# Reading the interface between a nanobody and DsrE

The starting design is a 117-residue nanobody (VHH) modelled against the bacterial sulfur reduction protein DsrE. It lies across a helix of the target and reaches the neighbouring strand and loops, using its framework as well as its three binding loops, the CDRs.

Target sequence: MSEEKEKIVFVATHAGEDPERATFPLMLANAAQSMDMEAVVVLQGDGVYLAKKGYADDITFPGLTPLKQLVENYVANGGKFLT

Starting nanobody: QVQLQESGGGLVQAGGSLRLSCKASGISISGILMTWYRQAPGKERELVALIYNVRLGFTVDSVKGRFTISRDNVQNTVYLEMNNLKPEDTAVYYCNADDGAIDEEYWGQGTQVTVSS

Modelled complex:
């Protein structure tokens, strides 16, 4: 029997204006990928800025992994941003 | 109308345990990011834990290993199990629901947790 990956969609509606909320979808997407799930991040509202190269590089929030690292990991594991 | 109702707070001695509940009405928590925050007197509100579904949740480093977040989609409730409580955990704990699909955010009224030394 072949295994099918469970798919989960996260909606990102925040960017640099709210670093905490910008980080949550990527944290969850990374966690899903680490559990061998397919993660899809859909960008809406201010979240569309997260697709801009370099935009996330300086977005951080205390106690959370820097957004740059989360985006890099997400993409490296086959993640796509949809609009 | 959407409402979040926290419960389970109280006074407990250091090293003790409490379980907080956040019951949602007017909205299904299925597929919604549920978050616990806390705010101590004179301090900024801070993140404690978040959960997206039964398999995807996180706790911040300051409470990792002591607090566990979980959810029951059938009862439409999110839980925060707090073990080995310390006086610095004293705060009002707030439940938050963030429905990113419609860009709506909801807050509960909070529940007081007081940890005596």

Residues are numbered sequentially along each chain, without an antibody numbering scheme. The middle of the interface is hydrophobic. Binder residues L33, L47 and L50 gather around target F24, while Y52, L56 and F58 in CDR2 cover a surface formed by target I8, F10, M27, L28, A31 and A32. Polar contacts flank this region: binder R55 pairs with target E6, binder Y37 hydrogen-bonds to target E20, and D98 and E105 in CDR3 form salt bridges with target R21.

Each variant is compared with the parent sequence, meaning the best design so far. All structures and binding effects here are computed, and only experiments could confirm them.

## The CDR2 face and the CDR3 edge

Where F58H is made in CDR2, the nanobody's predicted affinity slips. The parent's phenylalanine rests against target M27, whereas the variant cannot be placed reliably on the target. Histidine is smaller and more polar, so it is probably a poorer partner for the greasy methionine side chain. F58 stays.

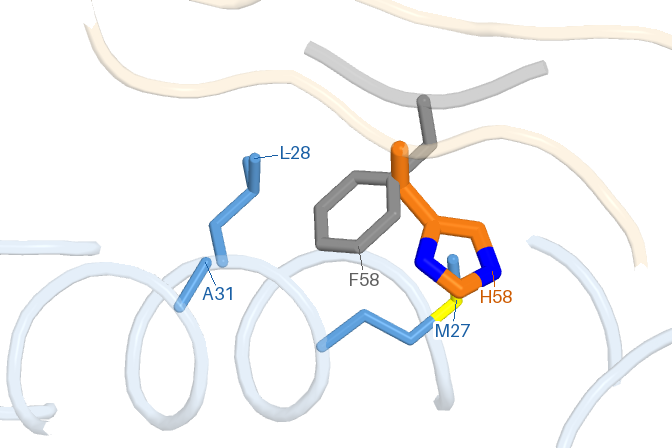
F58H is shown with target M27, L28 and A31, with the old side chain in gray, the new one in orange and target residues in blue. Dashes in these pictures mark polar contacts in a single prediction; the text follows the consensus of the predictions, so the two can differ.

Given E105D in CDR3, the variant is expected to roughly equal the parent sequence in binding DsrE. Aspartate keeps the negative charge but is one carbon shorter, and the salt bridge to target R21 dwindles to a faint contact. That bridge seems dispensable here, perhaps because binder D98 also pairs with the arginine. With no gain, the mutation is left behind.

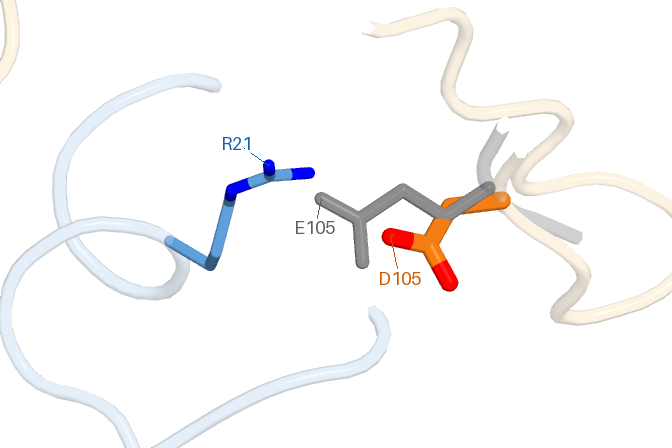
The binder's E105D mutation is shown beside target R21.

Consider R55P in CDR2. Relative to the parent sequence, computed affinity is sharply lowered. The arginine forms a salt bridge with target E6 and lies against target M35, while the proline variant yields no trustworthy bound structure. Proline removes both charge and reach, and its restricted backbone may also distort the loop.

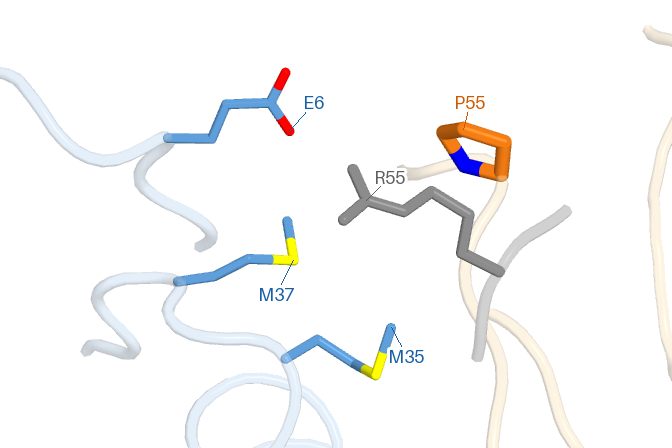
R55P appears with target residues E6, M35 and M37.

With L56R, the nanobody is predicted to grip the target far worse. This CDR2 leucine nestles among target F10, A31 and A32, and without it no dependable binding arrangement emerges. These nonpolar side chains offer nothing to compensate a buried charge, which likely makes arginine costly.

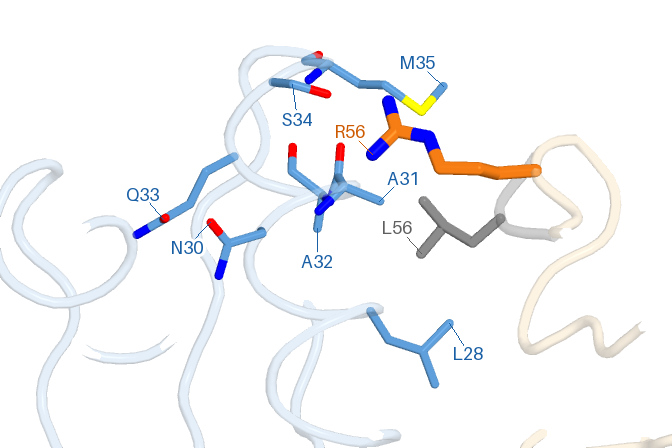
L56R is laid onto the parent's pose, with target L28, N30, A31, A32, Q33, S34 and M35 drawn.

With A101L installed in CDR3, the nanobody is expected to prove an equivalent binder. Alanine only grazes target Q44, and leucine instead settles against target V11. The new hydrophobic contact brings no evident benefit, a reminder that a plausible contact is insufficient grounds for keeping a mutation. A101 remains.

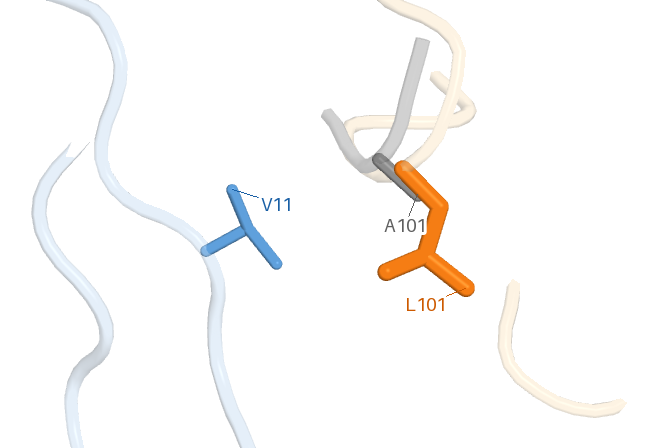
A101L is shown next to target V11.

N96T, at the base of CDR3, has a neutral influence on predicted binding. Asparagine makes only marginal contact with target R21, and threonine has no consistent partner on the target. There appears to be little to lose or gain in this exchange, and the parent sequence is unchanged.

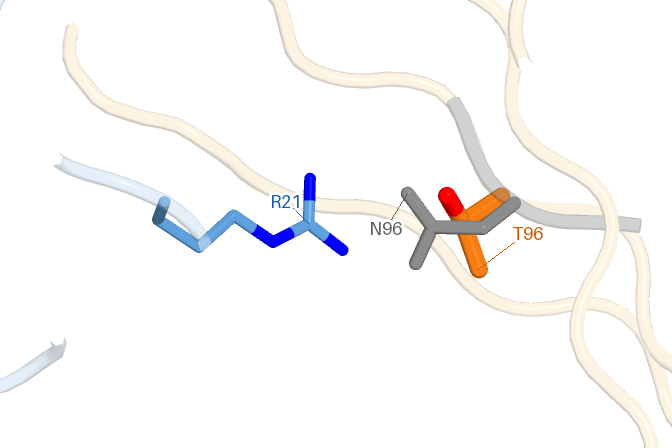
N96T is drawn together with target R21.

Where R55S is made, modelled affinity falls. Serine loses the salt bridge to target E6 and merely brushes target M35. Since serine lacks proline's backbone restriction, this result suggests that the arginine side chain itself contributes. The larger loss with proline may reflect an added cost in loop shape.

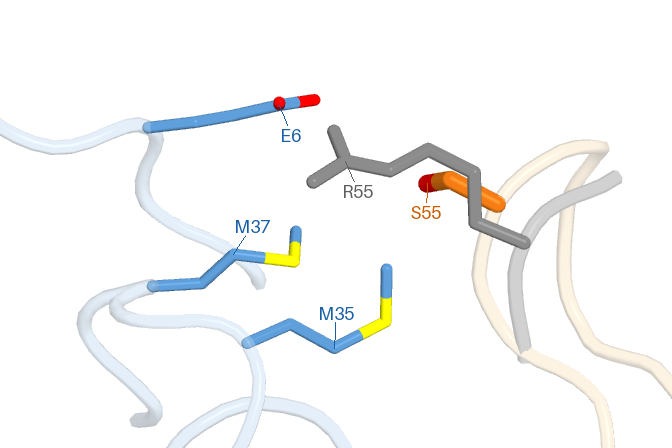
R55S is shown among target E6, M35 and M37.

Given L56P, the variant is expected to fall far short of the parent sequence. No reliable complex is obtained, so nothing can be said to replace leucine's contacts with target F10, A31 and A32. Proline probably fills this patch poorly while also constraining CDR2. The starting design is still the parent sequence.

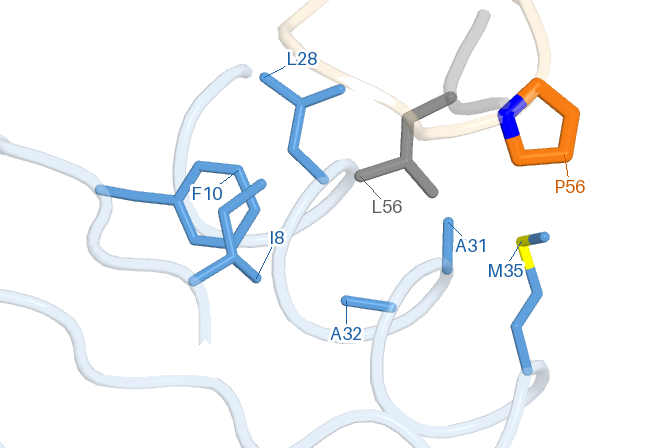
L56P is superimposed on the parent's pose, alongside target I8, F10, L28, A31, A32 and M35.

## Along the target helix, from R21 to M35

Consider D98E in CDR3. Relative to the parent sequence, predicted affinity is neither appreciably raised nor lowered. Glutamate preserves the salt bridge to target R21, and its longer chain also lies against the arginine. The extra reach seems to add little, and the mutation is not kept.

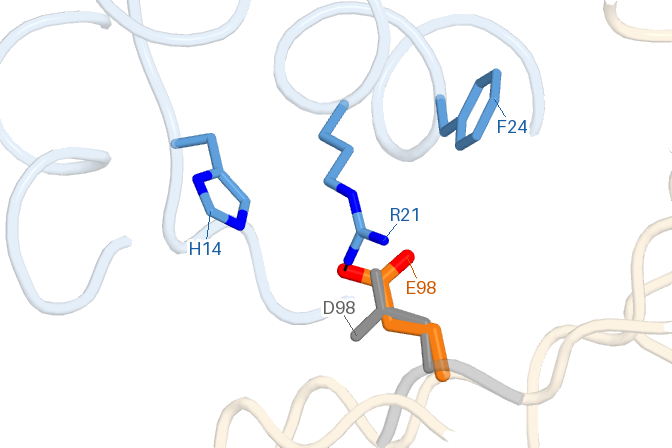
D98E appears with target H14, R21 and F24.

With D98L, the nanobody is predicted to grip the target far better. The salt bridge from this position to target R21 disappears, and leucine makes only light contact with target R21 and F24. Elsewhere, binder F58 gains contact with target L64 and binder D103 hydrogen-bonds to target H14, while binder Y52 loses its hydrogen bond to the backbone of target V9.

Leucine's own contacts do not explain so large a gain. One possibility is that an acid, whether aspartate or glutamate, pays heavily for shedding water beside target F24, and that a nonpolar residue lets the interface settle more comfortably. D98L is carried forward into the parent sequence.

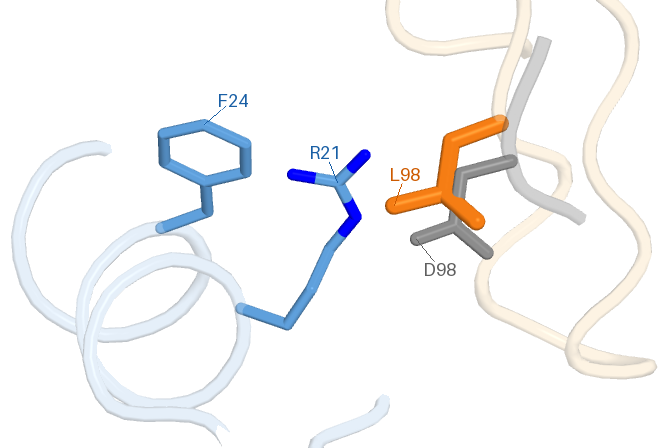
D98L is shown beside target R21 and F24.

With L56F installed in this new parent, the nanobody is expected to prove an inferior binder. The ring keeps contact with target A31 and A32 and reaches target L28, M35 and M37, but it gives up target F10. Binder F58 also loses target L64. Phenylalanine fares less badly than arginine or proline did, yet together these variants suggest that the site needs leucine's shape as well as its hydrophobicity.

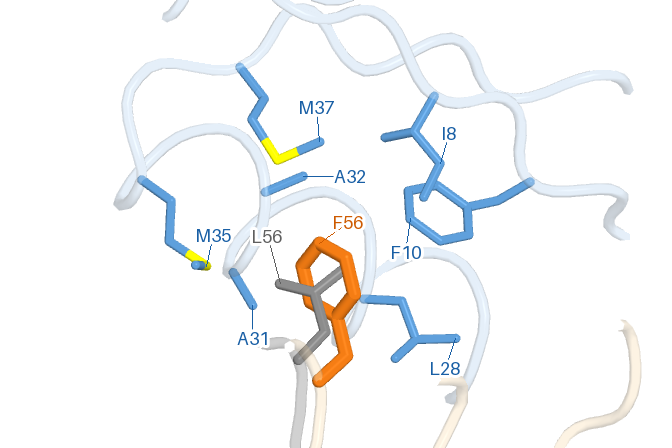
L56F is drawn amid target I8, F10, L28, A31, A32, M35 and M37.

E105D, now made in a CDR3 that carries L98, disfavors binding in the prediction. Aspartate retains the salt bridge to target R21, and binder L98 comes into fuller contact with that arginine. However, a hydrogen bond that binder Y37 makes to target R21 in the current parent is lost.

The shorter acid may draw the arginine into a less useful position, which could matter more now that binder D98 is gone. A mutation that is neutral in one sequence can thus be costly in another. E105 stays.

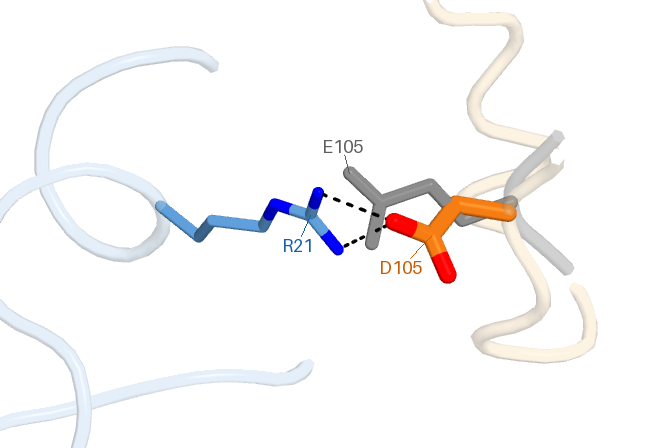
E105D is shown with target R21.

## CDR3 beside target V11, P25 and L28

Where G100L is made, the nanobody's predicted affinity climbs. Glycine skims target V11 and T13, and leucine extends this light contact to target P25 and L28. The firmer changes occur nearby: binder L98 now sits against target R21 and F24, and binder D103 rests against target H14 while losing its hydrogen bond to target T13.

Leucine may therefore help mainly by seating the rest of CDR3. The parent sequence now carries both D98L and G100L.

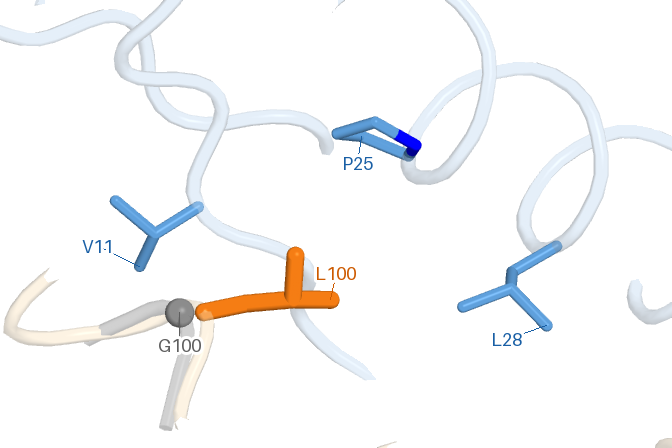
G100L appears with target V11, P25 and L28.

Given L100A, the variant is expected to fall short of the parent sequence. Alanine keeps the glancing contacts with target V11 and T13 but no longer reaches target P25 or L28. The close fit of binder L98 with target R21 and F24 is lost, as is that of binder D103 with target H14. This reversal suggests that a methyl group is too small to support the loop as leucine does.

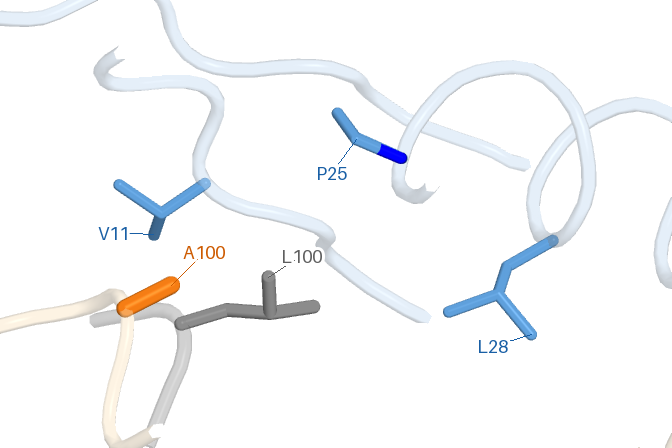
L100A is shown near target V11, P25 and L28.

Consider L100I. Relative to the parent sequence, computed affinity is greatly lowered. Isoleucine also skims target V11 and T13 without reaching P25 or L28, and binder L33 in CDR1 loses its contact with target L28.

Leucine and isoleucine are the same size, so shape is the likely cause. Isoleucine branches right next to the backbone and may strain the loop, although the contacts alone do not account for the size of the loss. L100 is retained.

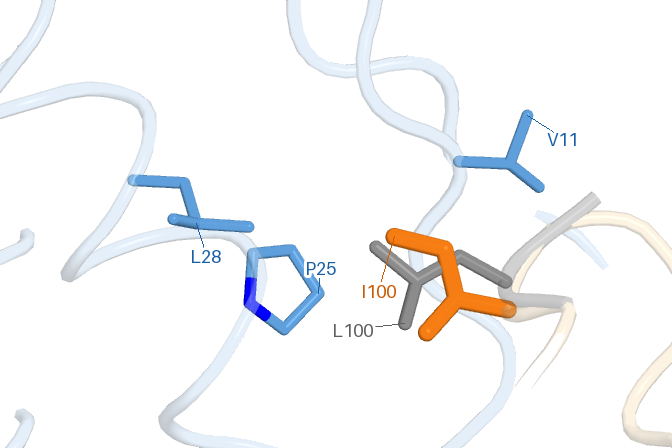
L100I is drawn with target V11, P25 and L28.

## CDR2 over the hydrophobic surface

With L50K, the nanobody is predicted to grip the target far worse. In the parent, this leucine leans on the ring of target F24, whereas the lysine variant has no well-defined placement. Lysine would bring a charge into the nonpolar cluster shared with binder L33 and L47, where it would probably be poorly solvated.

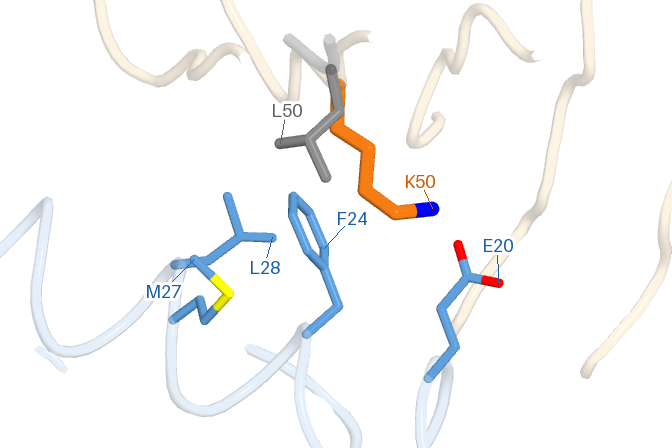
L50K is shown with target E20, F24, M27 and L28.

With L50W installed, the nanobody is expected to prove a weaker binder. Tryptophan leaves target F24 and lies against target M27, L28 and A31. Binder R55 gains contact with target M37, but binder F58 loses target M27. The large ring appears to take over a neighbour's surface while abandoning its own. Bulk costs less than charge here, but the parent sequence keeps leucine.

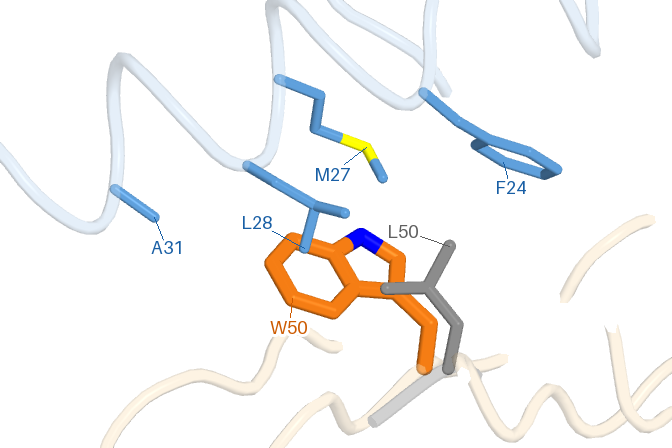
L50W appears beside target F24, M27, L28 and A31.

Y52F within CDR2 has an essentially neutral influence on modelled binding. Phenylalanine covers target I8, F10 and L28 just as tyrosine does, and binder R55 picks up contact with target M37. The ring seems to do the work, consistent with the hydrogen bond to target V9 having already disappeared when D98L was made. Y52 is left in place.

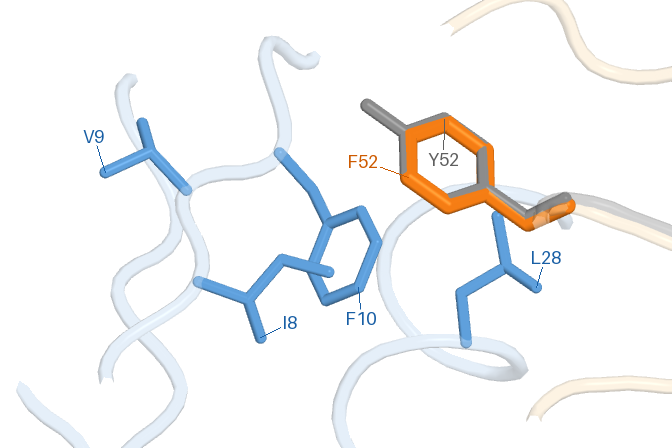
Y52F is drawn with target I8, V9, F10 and L28.

Where F58Q is made, predicted affinity slips. Glutamine still lies against target M27 but loses target L64. Binder D103 gains a salt bridge to target R21, while binder Y37 loses its hydrogen bond to the same arginine. As with histidine earlier, a more polar side chain seems a poor substitute for phenylalanine on this surface, and the mutation is not kept.

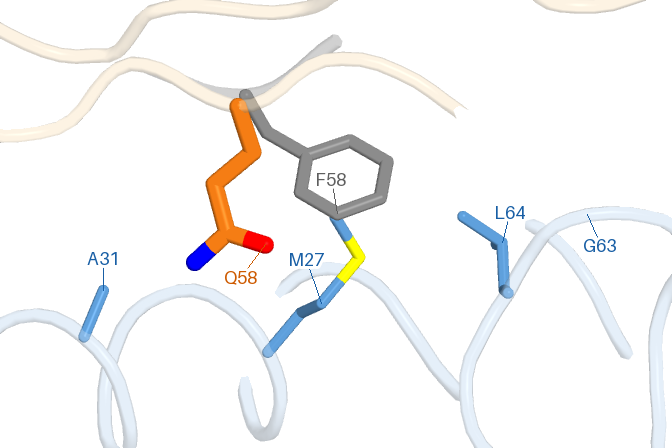
F58Q is shown with target M27, A31, G63 and L64.

## What DsrE wants from a binder

The best design overall carries D98L and G100L. It is predicted to bind far better than the starting nanobody, and its interface is modelled with confidence.

Final nanobody: QVQLQESGGGLVQAGGSLRLSCKASGISISGILMTWYRQAPGKERELVALIYNVRLGFTVDSVKGRFTISRDNVQNTVYLEMNNLKPEDTAVYYCNALDLAIDEEYWGQGTQVTVSS

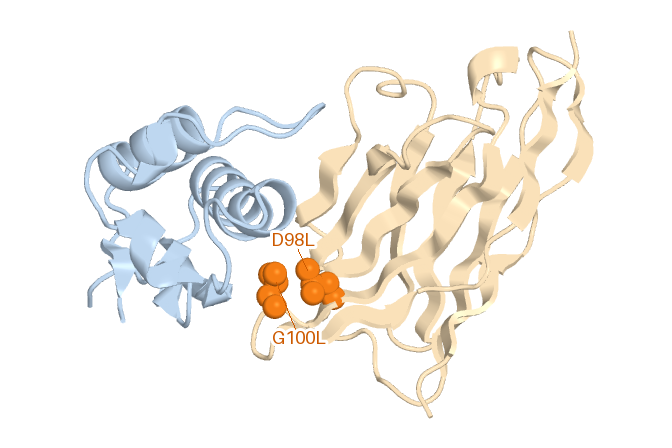
The whole final complex is shown with the target in pale blue, the binder in pale orange and the side chains changed by D98L and G100L as orange spheres.

The predictions favor a closely fitted hydrophobic centre. Binder L33, L47 and L50 surround target F24, and binder L56 fits against target F10, A31 and A32. Leucine is the best of the residues tried at binder positions 50 and 56. Position 52 accepts either tyrosine or phenylalanine over target I8, F10 and L28, while position 58 prefers phenylalanine against target M27 and L64. In CDR3, leucine is favored over an acid at 98, and over glycine, alanine or isoleucine at 100.

Around this centre, the predictions favor long charged side chains: binder R55 for target E6 and, once L98 is present, binder E105 for target R21. Binder Y37 hydrogen-bonds to target E20 and R21, and binder D103 to target H14, although these positions, like 33 and 47, are untested by mutation.

The changes predicted to weaken binding are a positive charge or a bulky ring at binder positions 50 and 56, proline at 55 or 56, serine at 55, polar replacements at 58, and a small or beta-branched side chain at 100. Across this surface, a side chain's shape and its effect on its neighbours appear to matter more than how many target residues it touches.